Biochemist: The target is a mobilization protein from Gammaproteobacteria, possibly one domain of it: MTKLQKELEDRLEKLLANRESLLAEIKQVRSAVLDDNPKKHKWLTKMIDDVEELDKYITQHQNRIAGIQQRQKLADNRIKRKQDTKRKILLGAMLEKWIEDKKIDKQIVASGLDDFLIRDSDKDLFNDFFNKESRSKK

The starting binder is a nanobody, numbered sequentially: QVQLVESGGGLVQAGGSLRLSCAASGSTSSIGRMGWYRQAPGKERELVAAINLGIGSTYYADSVKGRFTISRDNAKNTVYLQMNSLKPEDTAVYYCAARDRRTFELYWGQGTQVTVSS

Modelled complex:
């Protein structure tokens, strides 16, 4: 991925340099075209067409680079989300072990979850774990 | 990938003539135009004359109109610059250039010195 992006960036740099040299040629030819000379108008028209064609290639390369960068960002975000989920699972497993080993008061954890959780469906997920008979809602 | 070789430069008196040649070799099938630039000491390189190999049209800088003529060989791999009525201000290194119509790369020759004495 990094090699392809650098290759595209190198090609884009060359295309931009070629565009600059074409624009310098156009500037010189245009300053000489104030006369109504059909041959000079044809020459200028072809040079402008060349810049337009080159701009198509520049845009194509820019779009490919942007696409690579966006896919890279999405992949990094996906990895970050998987790591965050794993951390939460491990913290939860540790807390469950501490409750089992009586290193932390189960009632404090139950009360804290009741305050922390907003949806009743989420609270219901813990009914059997805390062995609470009065926690049922209809 | 394209090599350009200039020849024909030299020393000439004002009012004289020279004919420059530029032979192109290598991957020349996509060369779209060829031309001549010149660079005098302390000045920027400027386009002097050019020919579009597809449509045959030519360009001349105002400073050389009527005195210089660009042409090409029937083989299409060689261009010439006929320089007549030379002036001391034409003194410069003359470079052949070719522009690829597909990649838009600009290829340069080594340059040939033209010196016009008064």
């Amino acid at each position: 991925m990094t090699k392809l992006q650098k290759e595209l960036e190198d090609r884009l740099e060359k295309l931009l340099a070629n565009r600059e040299s074409l624009l310098a040629e156009i500037k010189q030819v245009r300053s000489a075209v104030l006369d109504d000379n059909p041959k000079k108008h044809k020459w200028l028209t072809k040079m402008i067409d060349d810049v337009e064609e080159l701009d198509k290639y520049i845009t194509q390369h820019q779009n490919r680079i942007a696409g690579i960068q966006q896919r890279q960002k999405l992949a990094d975000n996906r990895i970050k989300r998987k790591q965050d989920t794993k951390r939460k699972i491990l913290l939860g497993a540790m807390l469950e072990k501490w409750i089992e080993d009586k290193k932390i008061d189960k009632q404090i954890v139950a009360s804290g979850l009741d305050d922390f959780l907003i949806r009743d469906s989420d609270k219901d997920l813990f009914n059997d774990f805390f062995n609470k008979e009065s926690r049922s809602k209809k | 990938q394209v090599q350009l070789v200039e020849s024909g430069g030299g020393l000439v008196q004002a009012g004289g003539s020279l004919r420059l040649s530029c032979a192109a070799s290598g991957s020349t099938s996509s060369i779209g135009r060829m031309g001549w630039y010149r660079q005098a000491p302390g000045k920027e390189r400027e386009l002097v004359a050019a020919i579009n190999l597809g449509i045959g049209s030519t360009y001349y800088a105002d400073s050389v109109k009527g005195r210089f003529t660009i042409s090409r060989d029937n083989a299409k791999n060689t261009v010439y610059l006929q320089m007549n009525s030379l002036k001391p201000e034409d003194t410069a290194v003359y470079y052949c250039a070719a522009r690829d119509r597909r990649t838009f790369e600009l290829y340069w020759g080594q340059g040939t010195q033209v010196t016009v004495s008064s």

How does it sit?

Structural biologist: All structures and outcomes here are model predictions, not measurements. The nanobody lies against a mostly helical surface. Its CDR1 Arg33 forms salt bridges with target Glu25 and Asp50, and joins CDR2 residues around target Trp43. In CDR3, Arg99 also pairs with Glu25, while Phe104 rests against the target's Leu22, Asp50, Glu53, Leu54 and Tyr57.

Biochemist: What does R33L in CDR1 do, together with Y59F in CDR2?

Structural biologist: The mutant ranks far worse, with no reliable pose. Leucine cannot make Arg33's salt bridges, and phenylalanine removes the hydroxyl from Tyr59, which lay against target Val29 and Trp43. The lost charge is a plausible cause, but the mutations aren't separated.

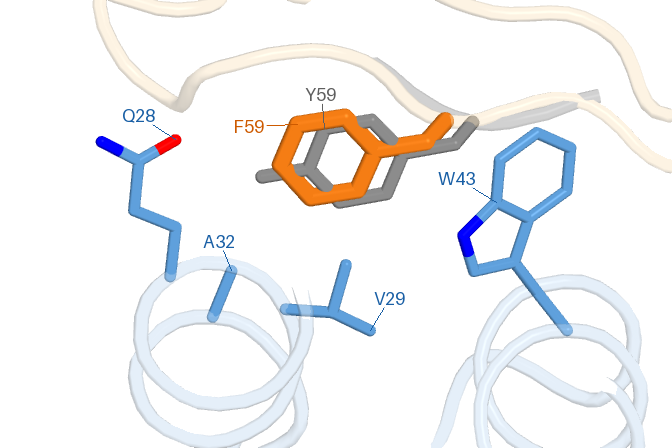
Y59F near target Val29 and Trp43, with the old side chain gray, the new one orange and target residues blue. In every panel, a dashed line is a polar contact in that particular model; some don't hold up in repeat predictions, and the text doesn't count them.

Biochemist: And Y59R with F104Y in CDR3?

Structural biologist: The calculation strongly disfavors it and finds no convincing placement. Arginine brings charge to a hydrophobic contact, and tyrosine adds a hydroxyl near target Leu22 and Leu54. Either could be costly.

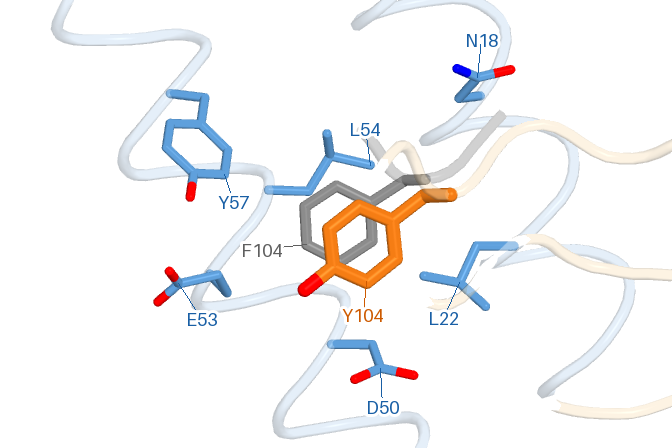
F104Y with target Leu22, Asp50, Leu54 and Tyr57.

Biochemist: What about T103D alone, in CDR3?

Structural biologist: It ranks better and becomes the current lead. Like threonine, aspartate hydrogen-bonds through its backbone to target Asn18, but it adds a salt bridge with target Arg11. That probably outweighs binder Phe104 losing touch with Tyr57.

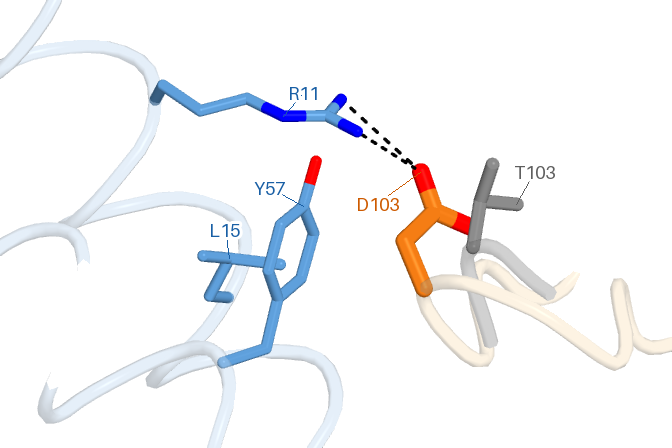
T103D with target Arg11, Leu15 and Tyr57.

Biochemist: Building on that, N52I in CDR2 with E105W in CDR3?

Structural biologist: This pair ranks far worse, and its pose is uncertain. Asn52 lay against target Trp43, and Glu105 paired with target Lys14. Both replacements are hydrophobic and tryptophan is bulky, but I can't assign the blame.

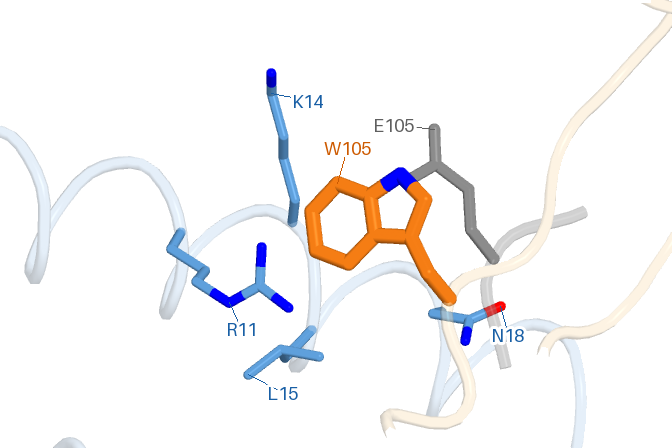
E105W with target Arg11, Lys14, Leu15 and Asn18.

Biochemist: Suppose Y59R comes with L106N in CDR3?

Structural biologist: It is heavily disfavored, again without a trustworthy pose. Leu106 only grazed target Asn18, Ser21 and Glu25. Arg59 appears in two poor mutants, so I suspect its charge beside Val29 and Trp43, though it is never tested alone.

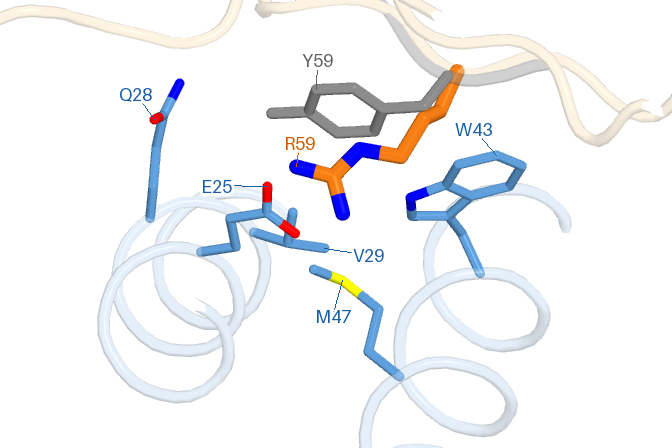
Y59R, laid onto the earlier design's pose, near target Val29 and Trp43.

Biochemist: How about two aspartates in CDR2, I55D and S57D?

Structural biologist: The calculation favors them, and both join the current lead. Ile55 had no consistent partner, whereas Asp55 forms a salt bridge with target Lys46. Asp57 keeps serine's contact with Trp43. Binder Arg45 and Arg99 also gain hydrogen bonds to Gln28 and Ser21. Negative charge seems to suit this lysine-rich stretch.

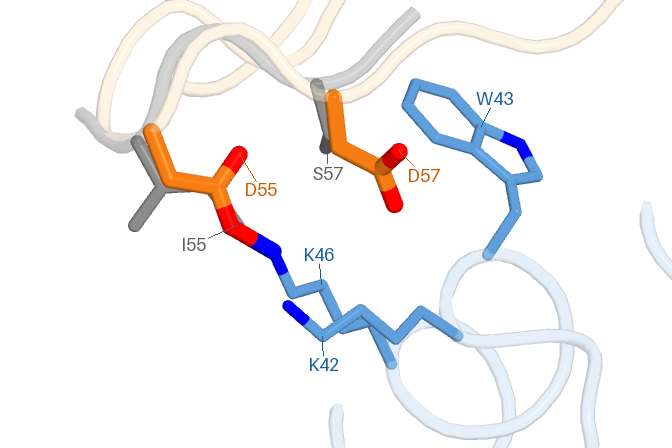
I55D and S57D with target Lys42, Trp43 and Lys46.

Biochemist: What happens with Y59I plus R102H in CDR3?

Structural biologist: That ranks better, so both are carried forward. Ile59 keeps Trp43 and trades target Val29 for Val33. Framework Leu47 now reaches Val29 and Ala32, and Tyr37 meets Gln28, although binder Arg33 leaves Trp43. His102 merely brushes target Tyr57, as arginine did. The smaller residue at 59 may let the framework settle closer, but its share isn't isolated.

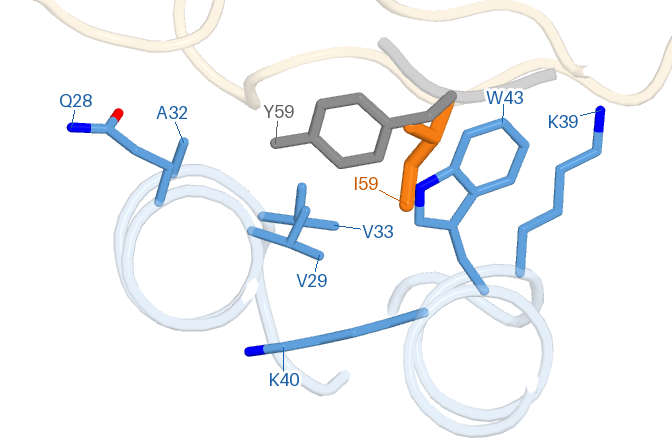
Y59I with target Val29, Ala32, Val33 and Trp43.

Biochemist: Then I59K by itself?

Structural biologist: Lysine ranks far worse. It still touches target Trp43 but loses Val33, and the framework's newly gained packing disappears. A salt bridge from binder Asp62 to Lys40 doesn't compensate. Positive charge probably fits poorly between the target's valines and lysines.

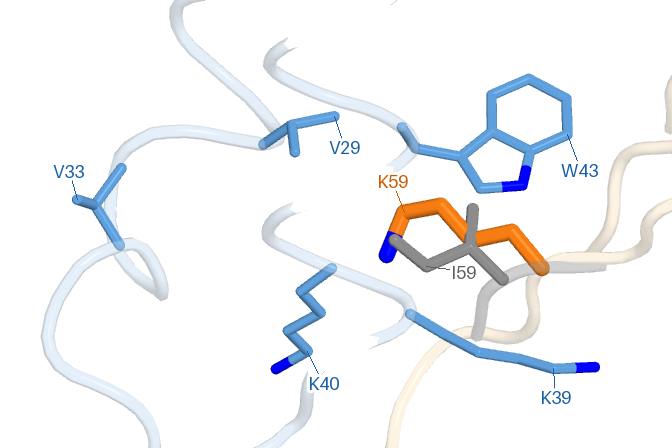
I59K with target Val33, Lys39, Lys40 and Trp43.

Biochemist: And N52D with E105M?

Structural biologist: The calculation disfavors the combination. Asp52 stays on target Trp43 and adds a salt bridge with Lys46. Met105 lies against Lys14 and Leu15, giving up glutamate's salt bridge to Lys14 and hydrogen bond to Asn18. Binder Arg33 also loses Glu25, and Tyr37 and Arg45 lose Gln28. These scattered losses may outweigh the gains.

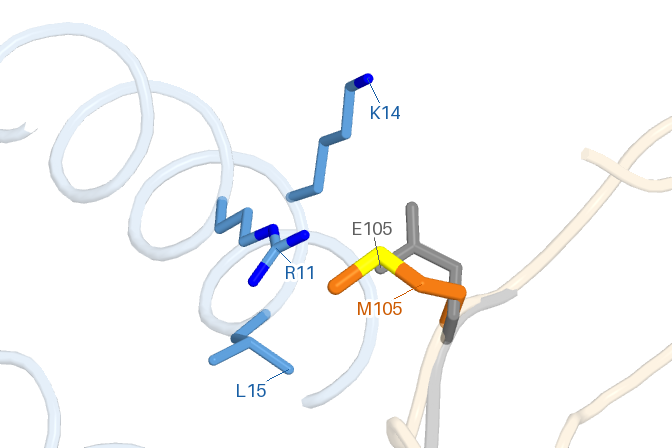
E105M near target Lys14 and Leu15, with the old binder laid onto the new pose.

Biochemist: What of I59L with D103P?

Structural biologist: The ranking is essentially unchanged, so the current lead stays. Leu59 retains target Val33 and Trp43 and adds Val29 and Lys39, while binder Asp57 loses its salt bridge to Lys46. Pro103 preserves the backbone bond to Asn18. Another aliphatic residue at 59 seems acceptable, and the charge at 103 looks dispensable in this setting.

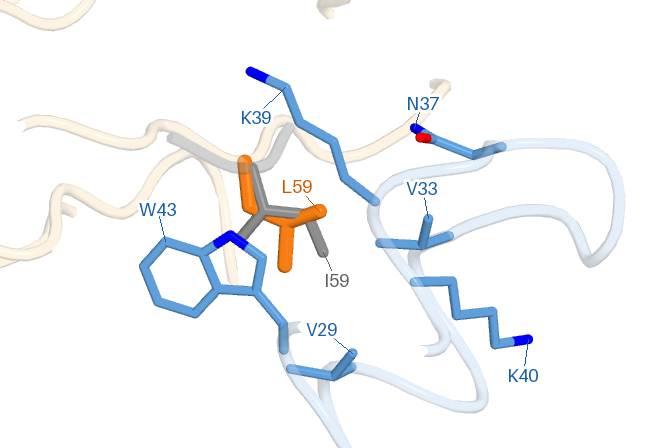
I59L with target Val29, Val33, Lys39 and Trp43.

Biochemist: How does D57W with F104D fare?

Structural biologist: Far worse than the current lead. Trp57 lies against target Lys39, Lys40 and Trp43, but forfeits the salt bridges Asp57 makes in the lead with Lys39 and Lys46. Asp104 keeps little of phenylalanine's packing and puts negative charge beside target Asp50, which loses its bridge to binder Arg33. Both changes look chemically mismatched.

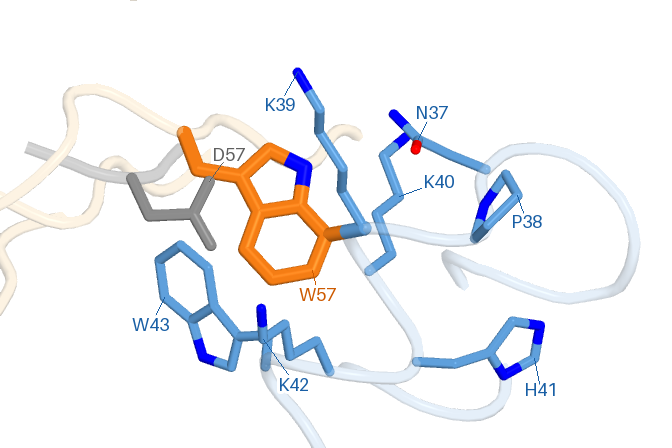
D57W with target Lys39, Lys40 and Trp43.

Biochemist: And T58F alone, in CDR2?

Structural biologist: It ranks about level and isn't kept. Threonine's hydrogen bonding to target Lys39 gives way to phenylalanine packing against the same residue. Apparently either kind of contact serves.

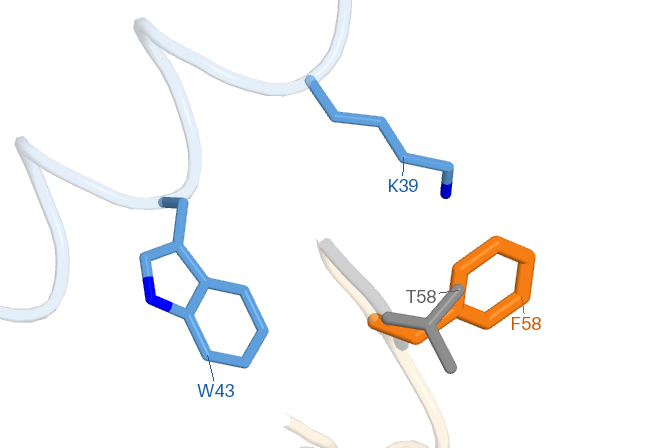
T58F with target Lys39 and Trp43.

Biochemist: What about I59D with D103S?

Structural biologist: This mutant ranks worse. Ser103 keeps the backbone bond to target Asn18. Asp59 holds Trp43 and pairs with Lys40, but loses Val33, and the same framework packing vanishes as with lysine. That suggests charge of either sign is unwelcome at 59, though serine may contribute.

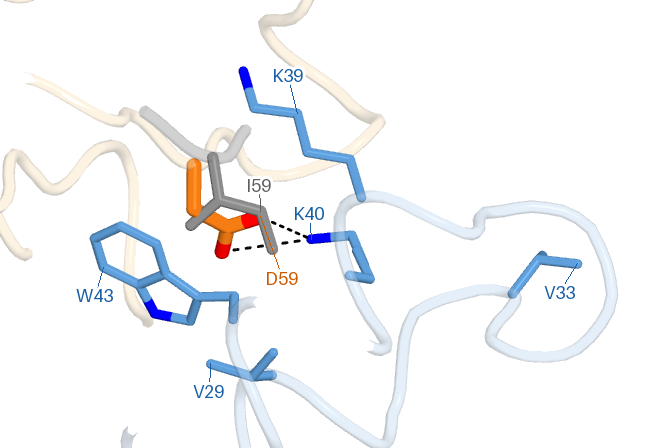
I59D with target Val33, Lys40 and Trp43.

Biochemist: And methionines in CDR2, I51M and N52M?

Structural biologist: They make little difference to the ranking and aren't adopted. Position 51 still only skims target Trp43. Met52 keeps asparagine's Trp43 contact and adds Lys46, but binder Asp55 and Asp57 lose their bridges to that lysine, with Asp55 turning to Lys42. The exchanges may cancel out.

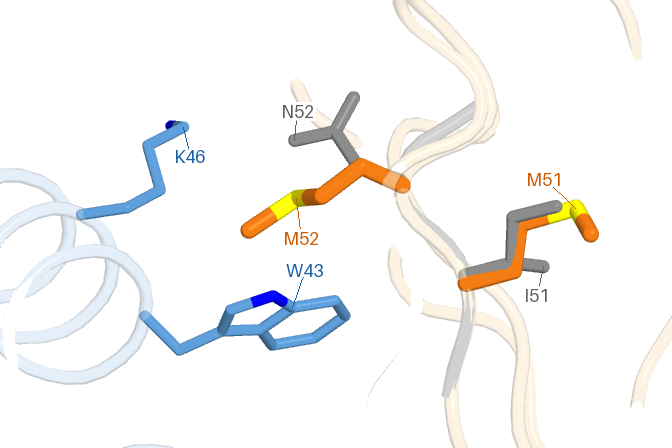
I51M and N52M with target Trp43 and Lys46.

Biochemist: What does R33K with E105T do?

Structural biologist: It roughly ties with the current lead, which stands. Lys33 keeps the salt bridge to target Glu25, loses Asp50 and touches Trp43. Thr105 hydrogen-bonds to Asn18 but lets go of Lys14. So neither lost salt bridge seems essential.

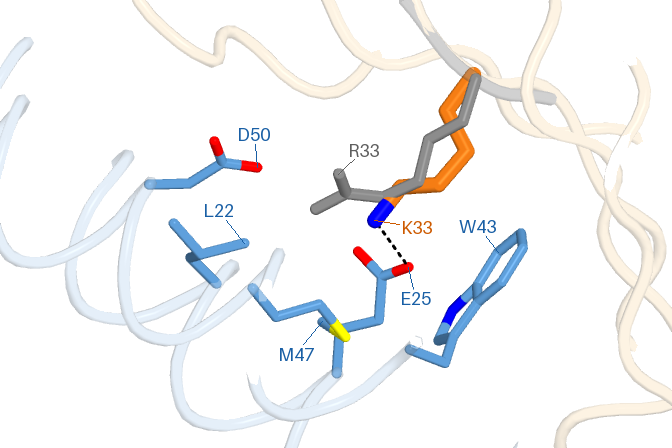
R33K with target Glu25, Trp43 and Asp50.

Biochemist: Which design comes out best overall?

Structural biologist: The one carrying T103D, I55D, S57D, Y59I and R102H. It ranks far better than the start, with a confidently predicted interface: QVQLVESGGGLVQAGGSLRLSCAASGSTSSIGRMGWYRQAPGKERELVAAINLGDGDTIYADSVKGRFTISRDNAKNTVYLQMNSLKPEDTAVYYCAARDRHDFELYWGQGTQVTVSS

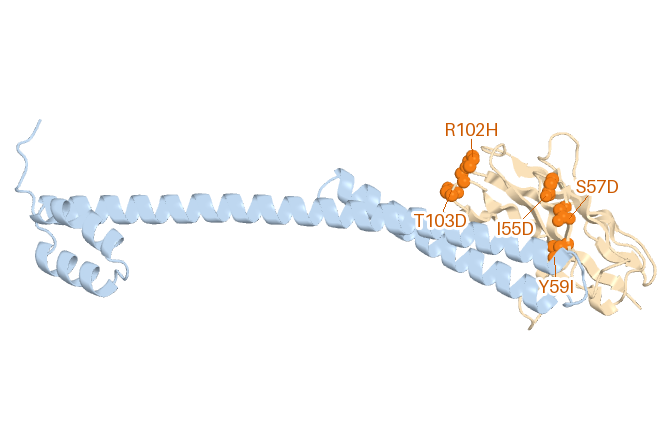
The final complex, target pale blue and binder pale orange, with side chains that differ from the start as orange spheres.

Biochemist: So what does this target want from a binder?

Structural biologist: The predictions favor an aliphatic residue at binder position 59, against target Val33 and Trp43, with framework Leu47 on Val29 and Ala32. They favor aspartates at 55 and 57, facing Lys46 and Lys39. The best designs also keep positive residues at 33 and 99 for Glu25, and Phe104 over Leu22 and Leu54, although none of these is changed alone.

Aspartate is favored over threonine at 103, but its Arg11 bridge is absent from the final model, leaving the backbone bond to Asn18. Position 105 seems to suit a polar residue that also reaches Asn18, while 51, 52 and 58 show some latitude.

Avoid charge at 59, especially positive charge. On the weaker evidence of paired mutations, also avoid an uncharged residue at 33, added polarity at 104 and hydrophobic residues at 105.